Student: The target is the synthetic protein pRO-2.5: GSEYEIRKALEELKASTAELKRATASLRASTEELKKNPSEDALVENNRLIVEHNAIIVENNRIIAAVLELIVRAIK

The starting minibinder is: MSEEERRRRRDAEEKRRLAQQIYDLAEEIEDDDSPEARRIRELIKEAMEILLDAVEDQPPDREVKADLREIRRRV

Folding the sequences together gives this model.
Amino acid sequence: GSEYEIRKALEELKASTAELKRATASLRASTEELKKNPSEDALVENNRLIVEHNAIIVENNRIIAAVLELIVRAIK
Amino acid sequence: MSEEERRRRRDAEEKRRLAQQIYDLAEEIEDDDSPEARRIRELIKEAMEILLDAVEDQPPDREVKADLREIRRRV
Repeated sequence: GSEYEIRKALEELKASTAELKRATASLRASTEELKKNPSEDALVENNRLIVEHNAIIVENNRIIAAVLELIVRAIK
Repeated sequence: MSEEERRRRRDAEEKRRLAQQIYDLAEEIEDDDSPEARRIRELIKEAMEILLDAVEDQPPDREVKADLREIRRRV
């Protein structure tokens, strides 16, 4: 039923949010390393983490919207 | 405006639209004492806690956060 779908989506959101928190921490650490020890390898890694972080943000937002939409349907 | 900025605006607008719909609908069932309405309100309250945690790790969207907090308060 609708409650099951909402709870399933909420579990996905919790997992995605945890992933986002880890990606934010990794990007922050990479940025600090790049500031302290500029190198081509550090720059490449930082760019990789920026791309990954953006992708995780996009997915997190998609899941947030899906949760909100499921709630709208459940009340209507 | 960059493509990423346009996407962020669309995402924020969609979240605000859906949150406003939820707020209006939750008001409609606020005084409904049926078991079904109470169960839905409890589910919404649980969902708002998780949603607020998620939006705190996003670029700030004060309007979305305000709407979610108000829904949580009223259910």

How does it sit?

Tutor: All structures and outcomes here are model predictions, untested by experiment. On the binder's first helix, Lys15 hydrogen-bonds to target Asn61, while Leu18, Ile22 and Leu25 cover a hydrophobic strip around target Leu68 and Val72. On its second, Ala47, Ile50, Leu51 and Ala54 cover target Leu10, Leu13 and Ile64. Binder Arg39, Glu46 and Asp53 form salt bridges with target Glu3, Arg7 and Lys21, respectively.

Student: What are the binder mutations Glu4→Met, Leu25→Phe and Ala54→Met likely to do to binding?

Tutor: Likely diminish it greatly. Met4 gains packing on target Asn54 and Val58, but Phe25 loses target Val72 and Lys76, and Met54 trades target Ile64 for Lys14. The pose shifts, perhaps because the larger side chains fit poorly. The starting design remains the running best.

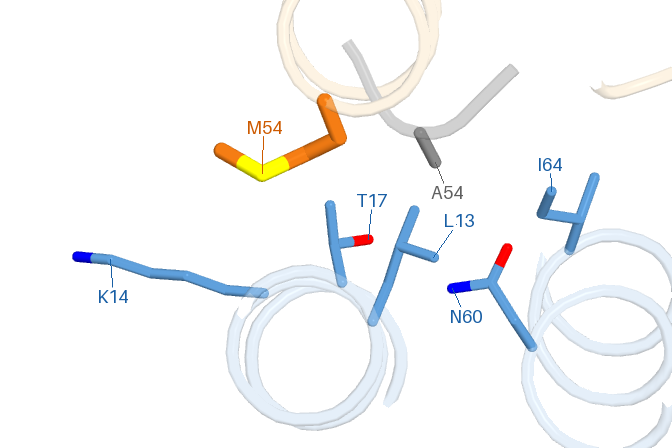
Ala54→Met near target Leu13, Lys14, Thr17 and Ile64, with the old side chain gray, the new one orange and target residues blue. These views use one predicted model apiece and draw its polar contacts as dashes; the text counts only contacts that most of the models share.

Student: Describe the change in predicted affinity from Arg7→Phe and Gln21→Asn.

Tutor: Predicted affinity falls, so neither is kept. On the first helix, position 7 moves from target Val58 to Asn54 and Ile57, and position 21 from target Val72 to Leu68. These exchanges don't clearly explain the decline.

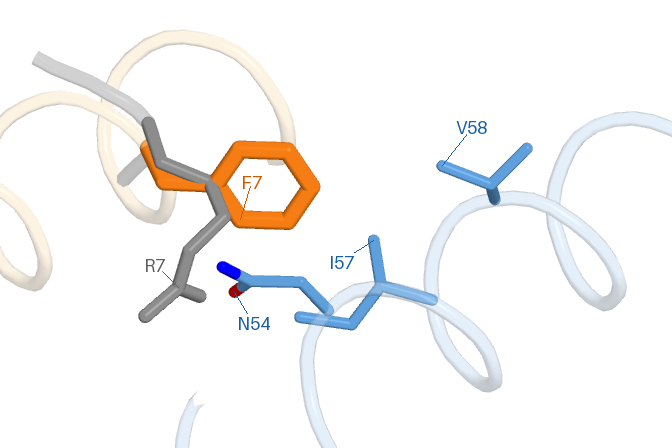
Arg7→Phe beside target Asn54, Ile57 and Val58, with the old binder laid onto the new pose.

Student: Are Leu18→Phe, Glu46→Pro and Ala54→Met likely to make the binder stickier?

Tutor: No, likely far less sticky, and no reliable bound arrangement emerges. Proline cannot keep Glu46's salt bridge to target Arg7 and may disrupt the second helix, while the other mutations enlarge side chains already against the target. Any of them could be responsible.

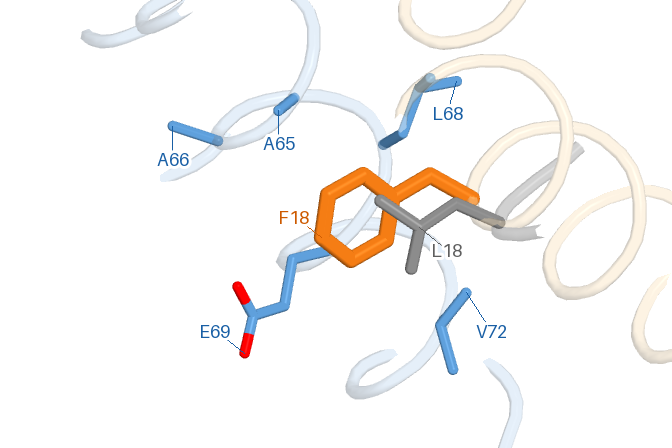
Leu18→Phe placed on the earlier pose, near target Leu68, Glu69 and Val72.

Student: Do Leu18→Ile and Leu51→Phe do anything to binding at all?

Tutor: Yes, they are predicted to weaken it sharply. Position 18 leaves target Leu68 and Glu69 for Ile64. Binder Leu51 spans target Leu13, Ile64 and Val67, whereas Phe51 retains only Ile64. Both replacements are hydrophobic, which suggests that shape matters here too.

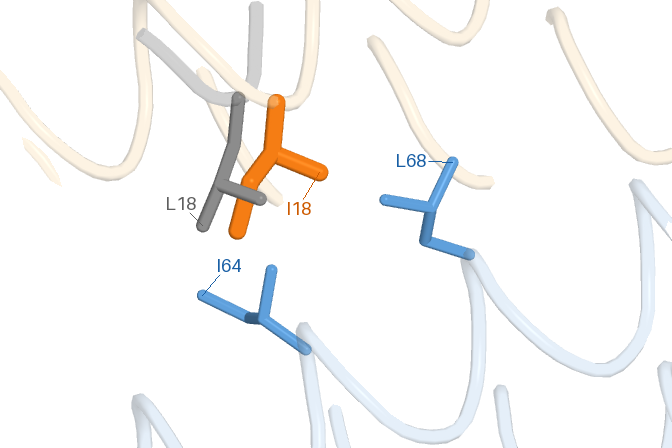
Leu18→Ile beside target Ile64 and Leu68, with the old binder laid onto the new pose.

Student: Would Leu18→Ile, Glu46→Lys and Leu68→Met leave it binding differently from the running best?

Tutor: Yes, much more weakly in the prediction, with no dependable placement. Lys46 would put a positive charge by target Arg7, plausibly turning attraction into repulsion. The binder's own Leu68, on its third helix, only grazes the target beforehand, but no mutation's effect is isolated.

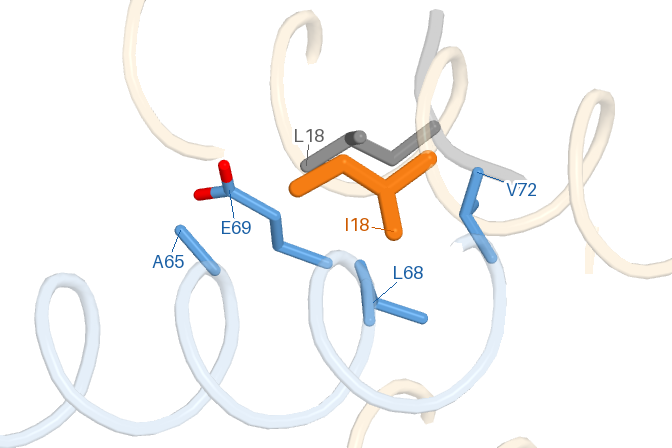
Leu18→Ile placed on the earlier pose, near target Leu68, Glu69 and Val72.

Student: Summarise the binding consequence of Pro35→Glu with Asp53→Glu.

Tutor: Enhanced predicted binding, making this the running best. Glu53 keeps the salt bridge to target Lys21 and also rests against that residue, probably thanks to its extra methylene. Position 35 has no lasting target contact either way, though replacing proline might affect the second helix. The pose shifts, and binder Arg7 gains a hydrogen bond to target His53.

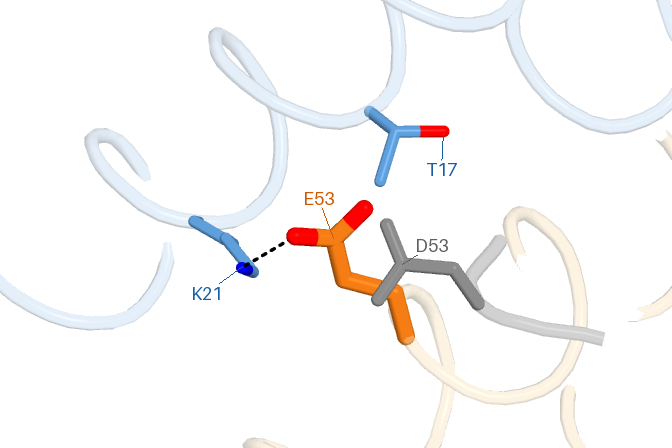
Asp53→Glu beside target Thr17 and Lys21.

Student: What are Lys15→Phe and Ile40→Lys likely to do?

Tutor: Likely next to nothing, and they aren't kept. Lys15's hydrogen bonds, now to target Asn60 and Asn61, give way to aromatic packing on target Asn61, Ile64, Ala65 and Leu68. On the second helix, Lys40 only brushes target Ala74, where isoleucine sits snugly. Gains and losses may cancel.

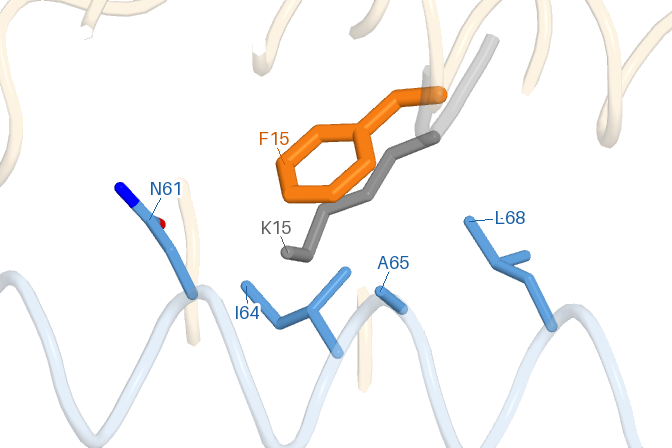
Lys15→Phe near target Asn61, Ile64, Ala65 and Leu68, with the old binder laid onto the new pose.

Student: How does predicted affinity change with Lys15→Phe and Gln21→Glu?

Tutor: Predicted affinity falls. Phe15 again exchanges hydrogen bonds for packing. Glu21 leaves target Leu68 for Val72 and a salt bridge with target Lys76, while binder Leu18 loses target Ile64. The new charge pair apparently cannot offset the losses.

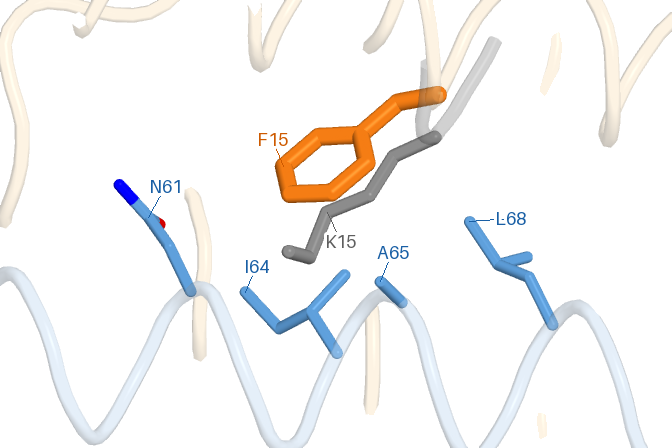
Lys15→Phe among target Asn61, Ile64, Ala65 and Leu68, with the old binder overlaid on the new pose.

Student: Are Glu4→Ala, Lys15→Phe and Glu42→Arg likely to make it stickier?

Tutor: No, likely less sticky. Ala4 gives up a faint contact with target Leu27, and position 42 has no steady partner before or after. Phe15 makes the same exchange, and the shifted pose brings binder Glu14 near target Glu69, where like charges may repel. That also happens in the neutral design with Ile40→Lys, so it is an incomplete explanation.

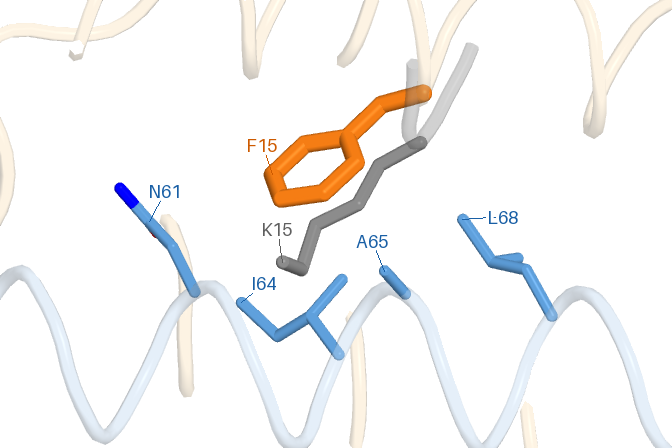
Lys15→Phe facing target Asn61, Ile64, Ala65 and Leu68, with the old binder superimposed on the new pose.

Student: Do Glu14→Arg, Gln21→Leu and Pro59→Glu affect binding at all?

Tutor: Yes, they strengthen predicted binding, and all join the running best. Leu21 lies against target Leu68 as glutamine does, but is a better hydrophobic match. Position 14 still just skims target Asn61, though a positive charge may suit nearby target Glu69. Loop position 59 makes no steady contact. Elsewhere, binder Glu53 gains target Thr17, and binder Asp57 hydrogen-bonds to target Thr24. The credit belongs to the combination.

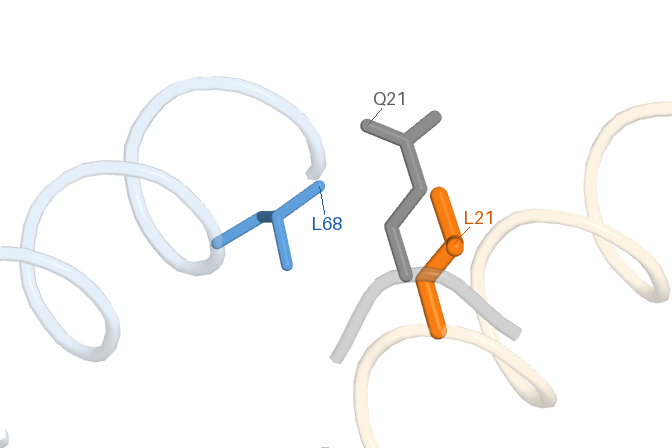
Gln21→Leu beside target Leu68.

Student: Would Glu4→Ala and Lys15→Val make it bind differently from this running best?

Tutor: Yes, it is expected to bind far more weakly. Ala4 loses packing on target Leu27. Val15 still meets target Ile64 but cannot make lysine's hydrogen bonds to target Asn60 and Asn61. Valine is also a poorer helix former, which may contribute.

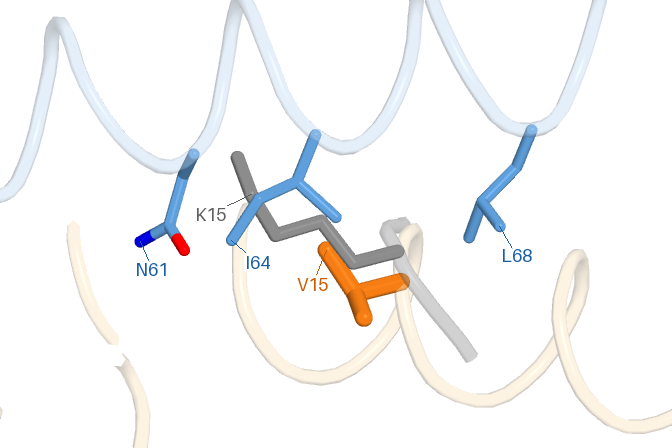
Lys15→Val near target Asn61, Ile64 and Leu68, with the old binder laid onto the new pose.

Student: Summarise the consequence of Arg14→Glu with Lys15→Phe.

Tutor: Greatly reduced predicted binding. Glu14 loses arginine's light touch on target Asn61, and Phe15 lies against target Asn61, Ile64 and Leu68 without lysine's hydrogen bonds. The pose shifts, and a new salt bridge from binder Glu46 to target Lys14 does not rescue the design.

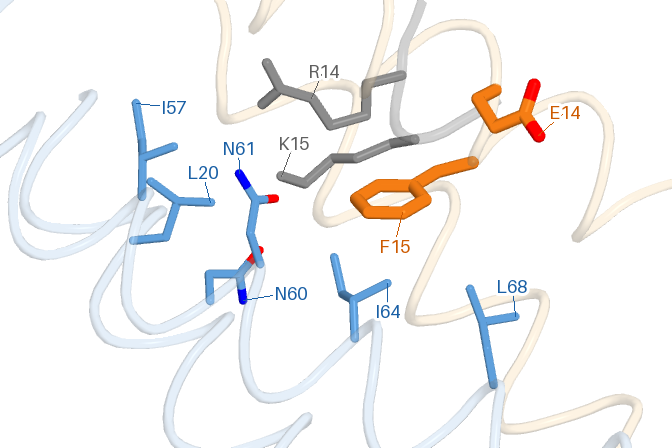
Lys15→Phe and Arg14→Glu, with target residues including Asn60, Asn61, Ile64 and Leu68.

Student: What are Lys15→Phe and Pro60→Ala likely to do to binding?

Tutor: Likely diminish it substantially. Phe15 contacts target Ile64 and Leu68, again without the hydrogen bonds. Ala60 gains only glancing contact with target Thr24 and Arg28, and removing proline may loosen the binder's loop.

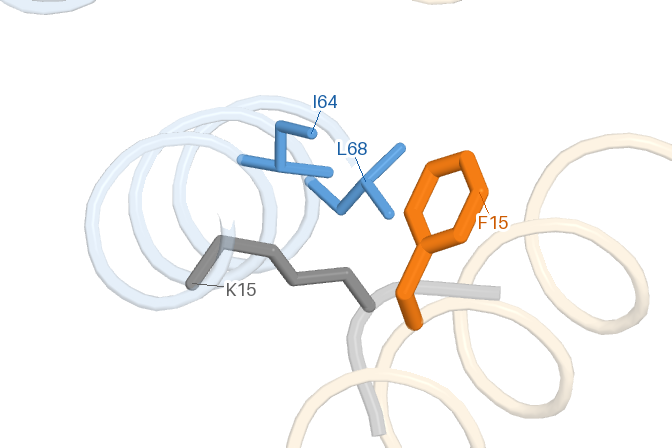
Lys15→Phe beside target Ile64 and Leu68, with the old binder overlaid on the new pose.

Student: Describe the change in predicted affinity from Lys15→Phe and Glu42→Arg.

Tutor: Predicted affinity falls steeply, and the binder's placement is too uncertain to read contacts. Phenylalanine cannot supply Lys15's hydrogen bonds. Glu42 has no steady target partner to lose, so any effect of reversing its charge may be indirect.

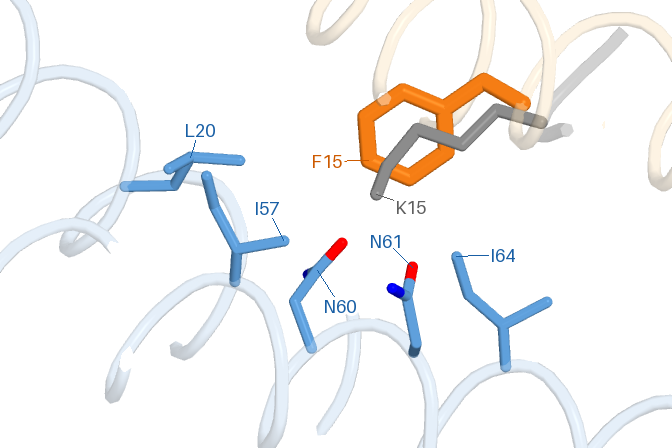
Lys15→Phe with target Leu20, Ile57, Asn60, Asn61 and Ile64.

Student: Are Arg17→Glu, Leu21→Glu and Ile40→Lys likely to make it stickier?

Tutor: No, likely less sticky. Glu21 swaps leucine's hydrophobic contact with target Leu68 for Val72 and a salt bridge to target Lys76. Position 40 moves from target Ala74 to Ile75, and position 17 stays unengaged. Putting charges beside this hydrophobic strip may cost more than the bridge returns.

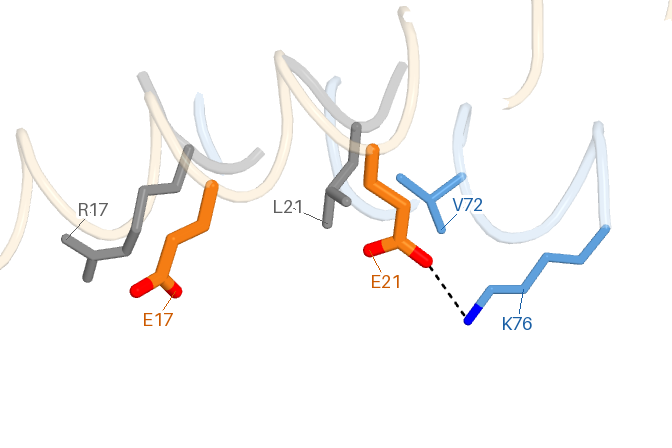
Leu21→Glu and Arg17→Glu with target Val72 and Lys76, the old binder laid onto the new pose.

Student: Do Leu18→Ile, Arg39→Glu and Ile50→Leu do anything to binding?

Tutor: Yes, they weaken modelled binding severely, leaving no trustworthy pose. Glu39 would face target Glu3 with a like charge instead of a salt bridge. The other mutations alter branching where binder Leu18 meets target Ile64 and binder Ile50 meets target Leu13, Lys14 and Thr17, possibly spoiling the fit.

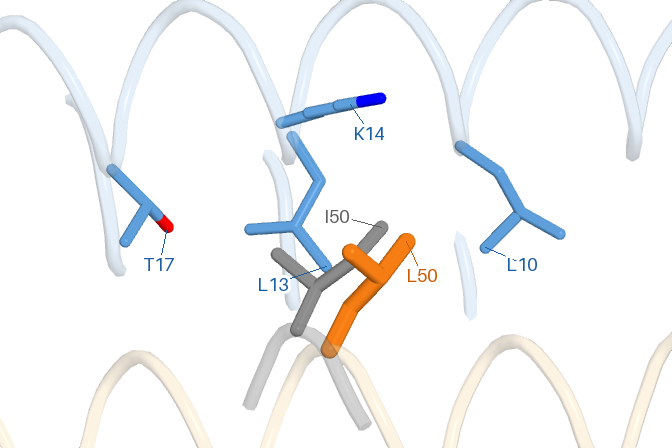
Ile50→Leu near target Leu10, Leu13, Lys14 and Thr17.

Student: Would Arg8→Thr, Leu25→Gly and Arg74→Leu leave it binding any differently?

Tutor: Yes, more strongly by prediction, so this becomes the running best. Thr8 loses contact with target His53 but removes a positive charge near target Arg28. Gly25 gives up leucine's packing on target Ile71, Val72 and Ile75, only grazing the last. Position 74, on the third helix, stays off the interface. As the pose shifts, binder Arg14 forms a salt bridge with target Glu69, and binder Lys15 and Leu18 gain target Leu68. Relieved repulsion and room to resettle may outweigh the lost packing.

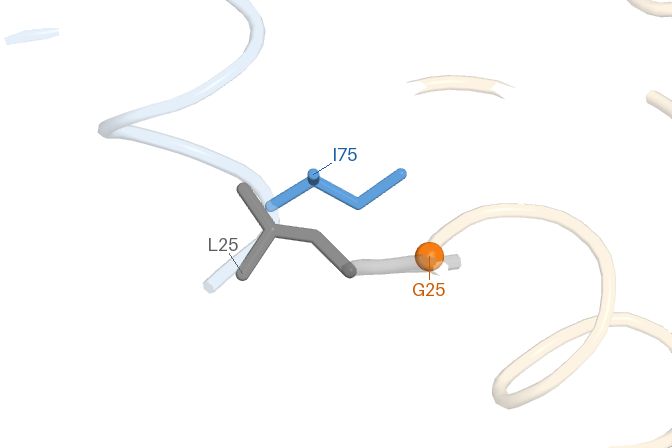
Leu25→Gly beside target Ile75, with the old binder superimposed on the new pose.

Student: Summarise the binding consequence of Ile22→Tyr, Glu53→Asp and Gln58→Phe.

Tutor: Strongly reduced predicted binding. Binder Ile22 spans target Leu68, Ile71 and Val72, while the bulkier tyrosine keeps only Ile71. The shorter Asp53 loses target Lys21, as does binder Glu56. In the loop, Phe58 replaces a faint contact with target Leu20 by packing on target Thr24, apparently too little to compensate.

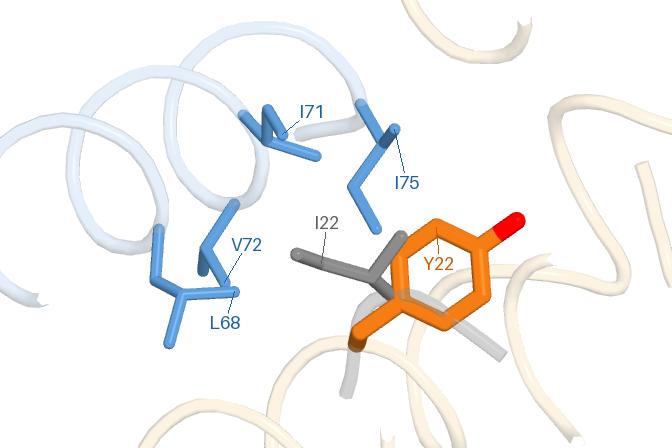
Ile22→Tyr near target Leu68, Ile71, Val72 and Ile75.

Student: Which design is best overall?

Tutor: The one carrying Arg8→Thr, Glu14→Arg, Gln21→Leu, Leu25→Gly, Pro35→Glu, Asp53→Glu, Pro59→Glu and Arg74→Leu. It is predicted to bind far better than the start, with a confidently modelled interface.

Its sequence is: MSEEERRTRRDAERKRRLAQLIYDGAEEIEDDDSEEARRIRELIKEAMEILLEAVEDQEPDREVKADLREIRRLV

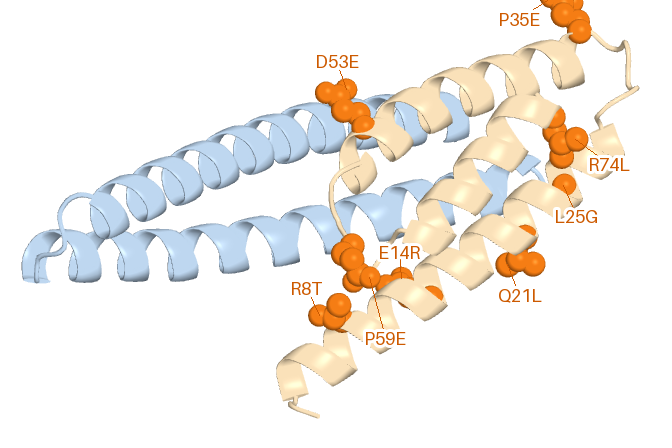
The final complex, with the target pale blue, the binder pale orange and side chains that differ from the start as orange spheres.

Student: What does this target want from a binder?

Tutor: The predictions favor a closely fitted aliphatic core. Binder Leu18, Leu21 and Ile22 cover the strip around target Leu68 and Val72, with binder Ile29 and Ile44 on target Ile75. Binder Leu43, Ala47, Ile50, Leu51 and Ala54 cover target Ile6, Leu10, Leu13 and Ile64.

Around that core, they favor binder Lys15 hydrogen-bonding to target Asn61, and complementary charges: Arg14 for target Glu69, Arg39 for target Glu3, Glu46 for target Arg7, and Glu53 and Glu56 for target Lys21. A neutral residue at binder position 8 and a small one at 25 also appear suitable.

They disfavor designs with extra bulk at binder positions 18, 22, 25, 51 or 54, isoleucine at 18, glutamate at 21, proline at 46, or reversed charges at 39 or 46. Designs replacing Lys15 at best break even. Because the mutations always come in groups, each single-position preference remains an inference.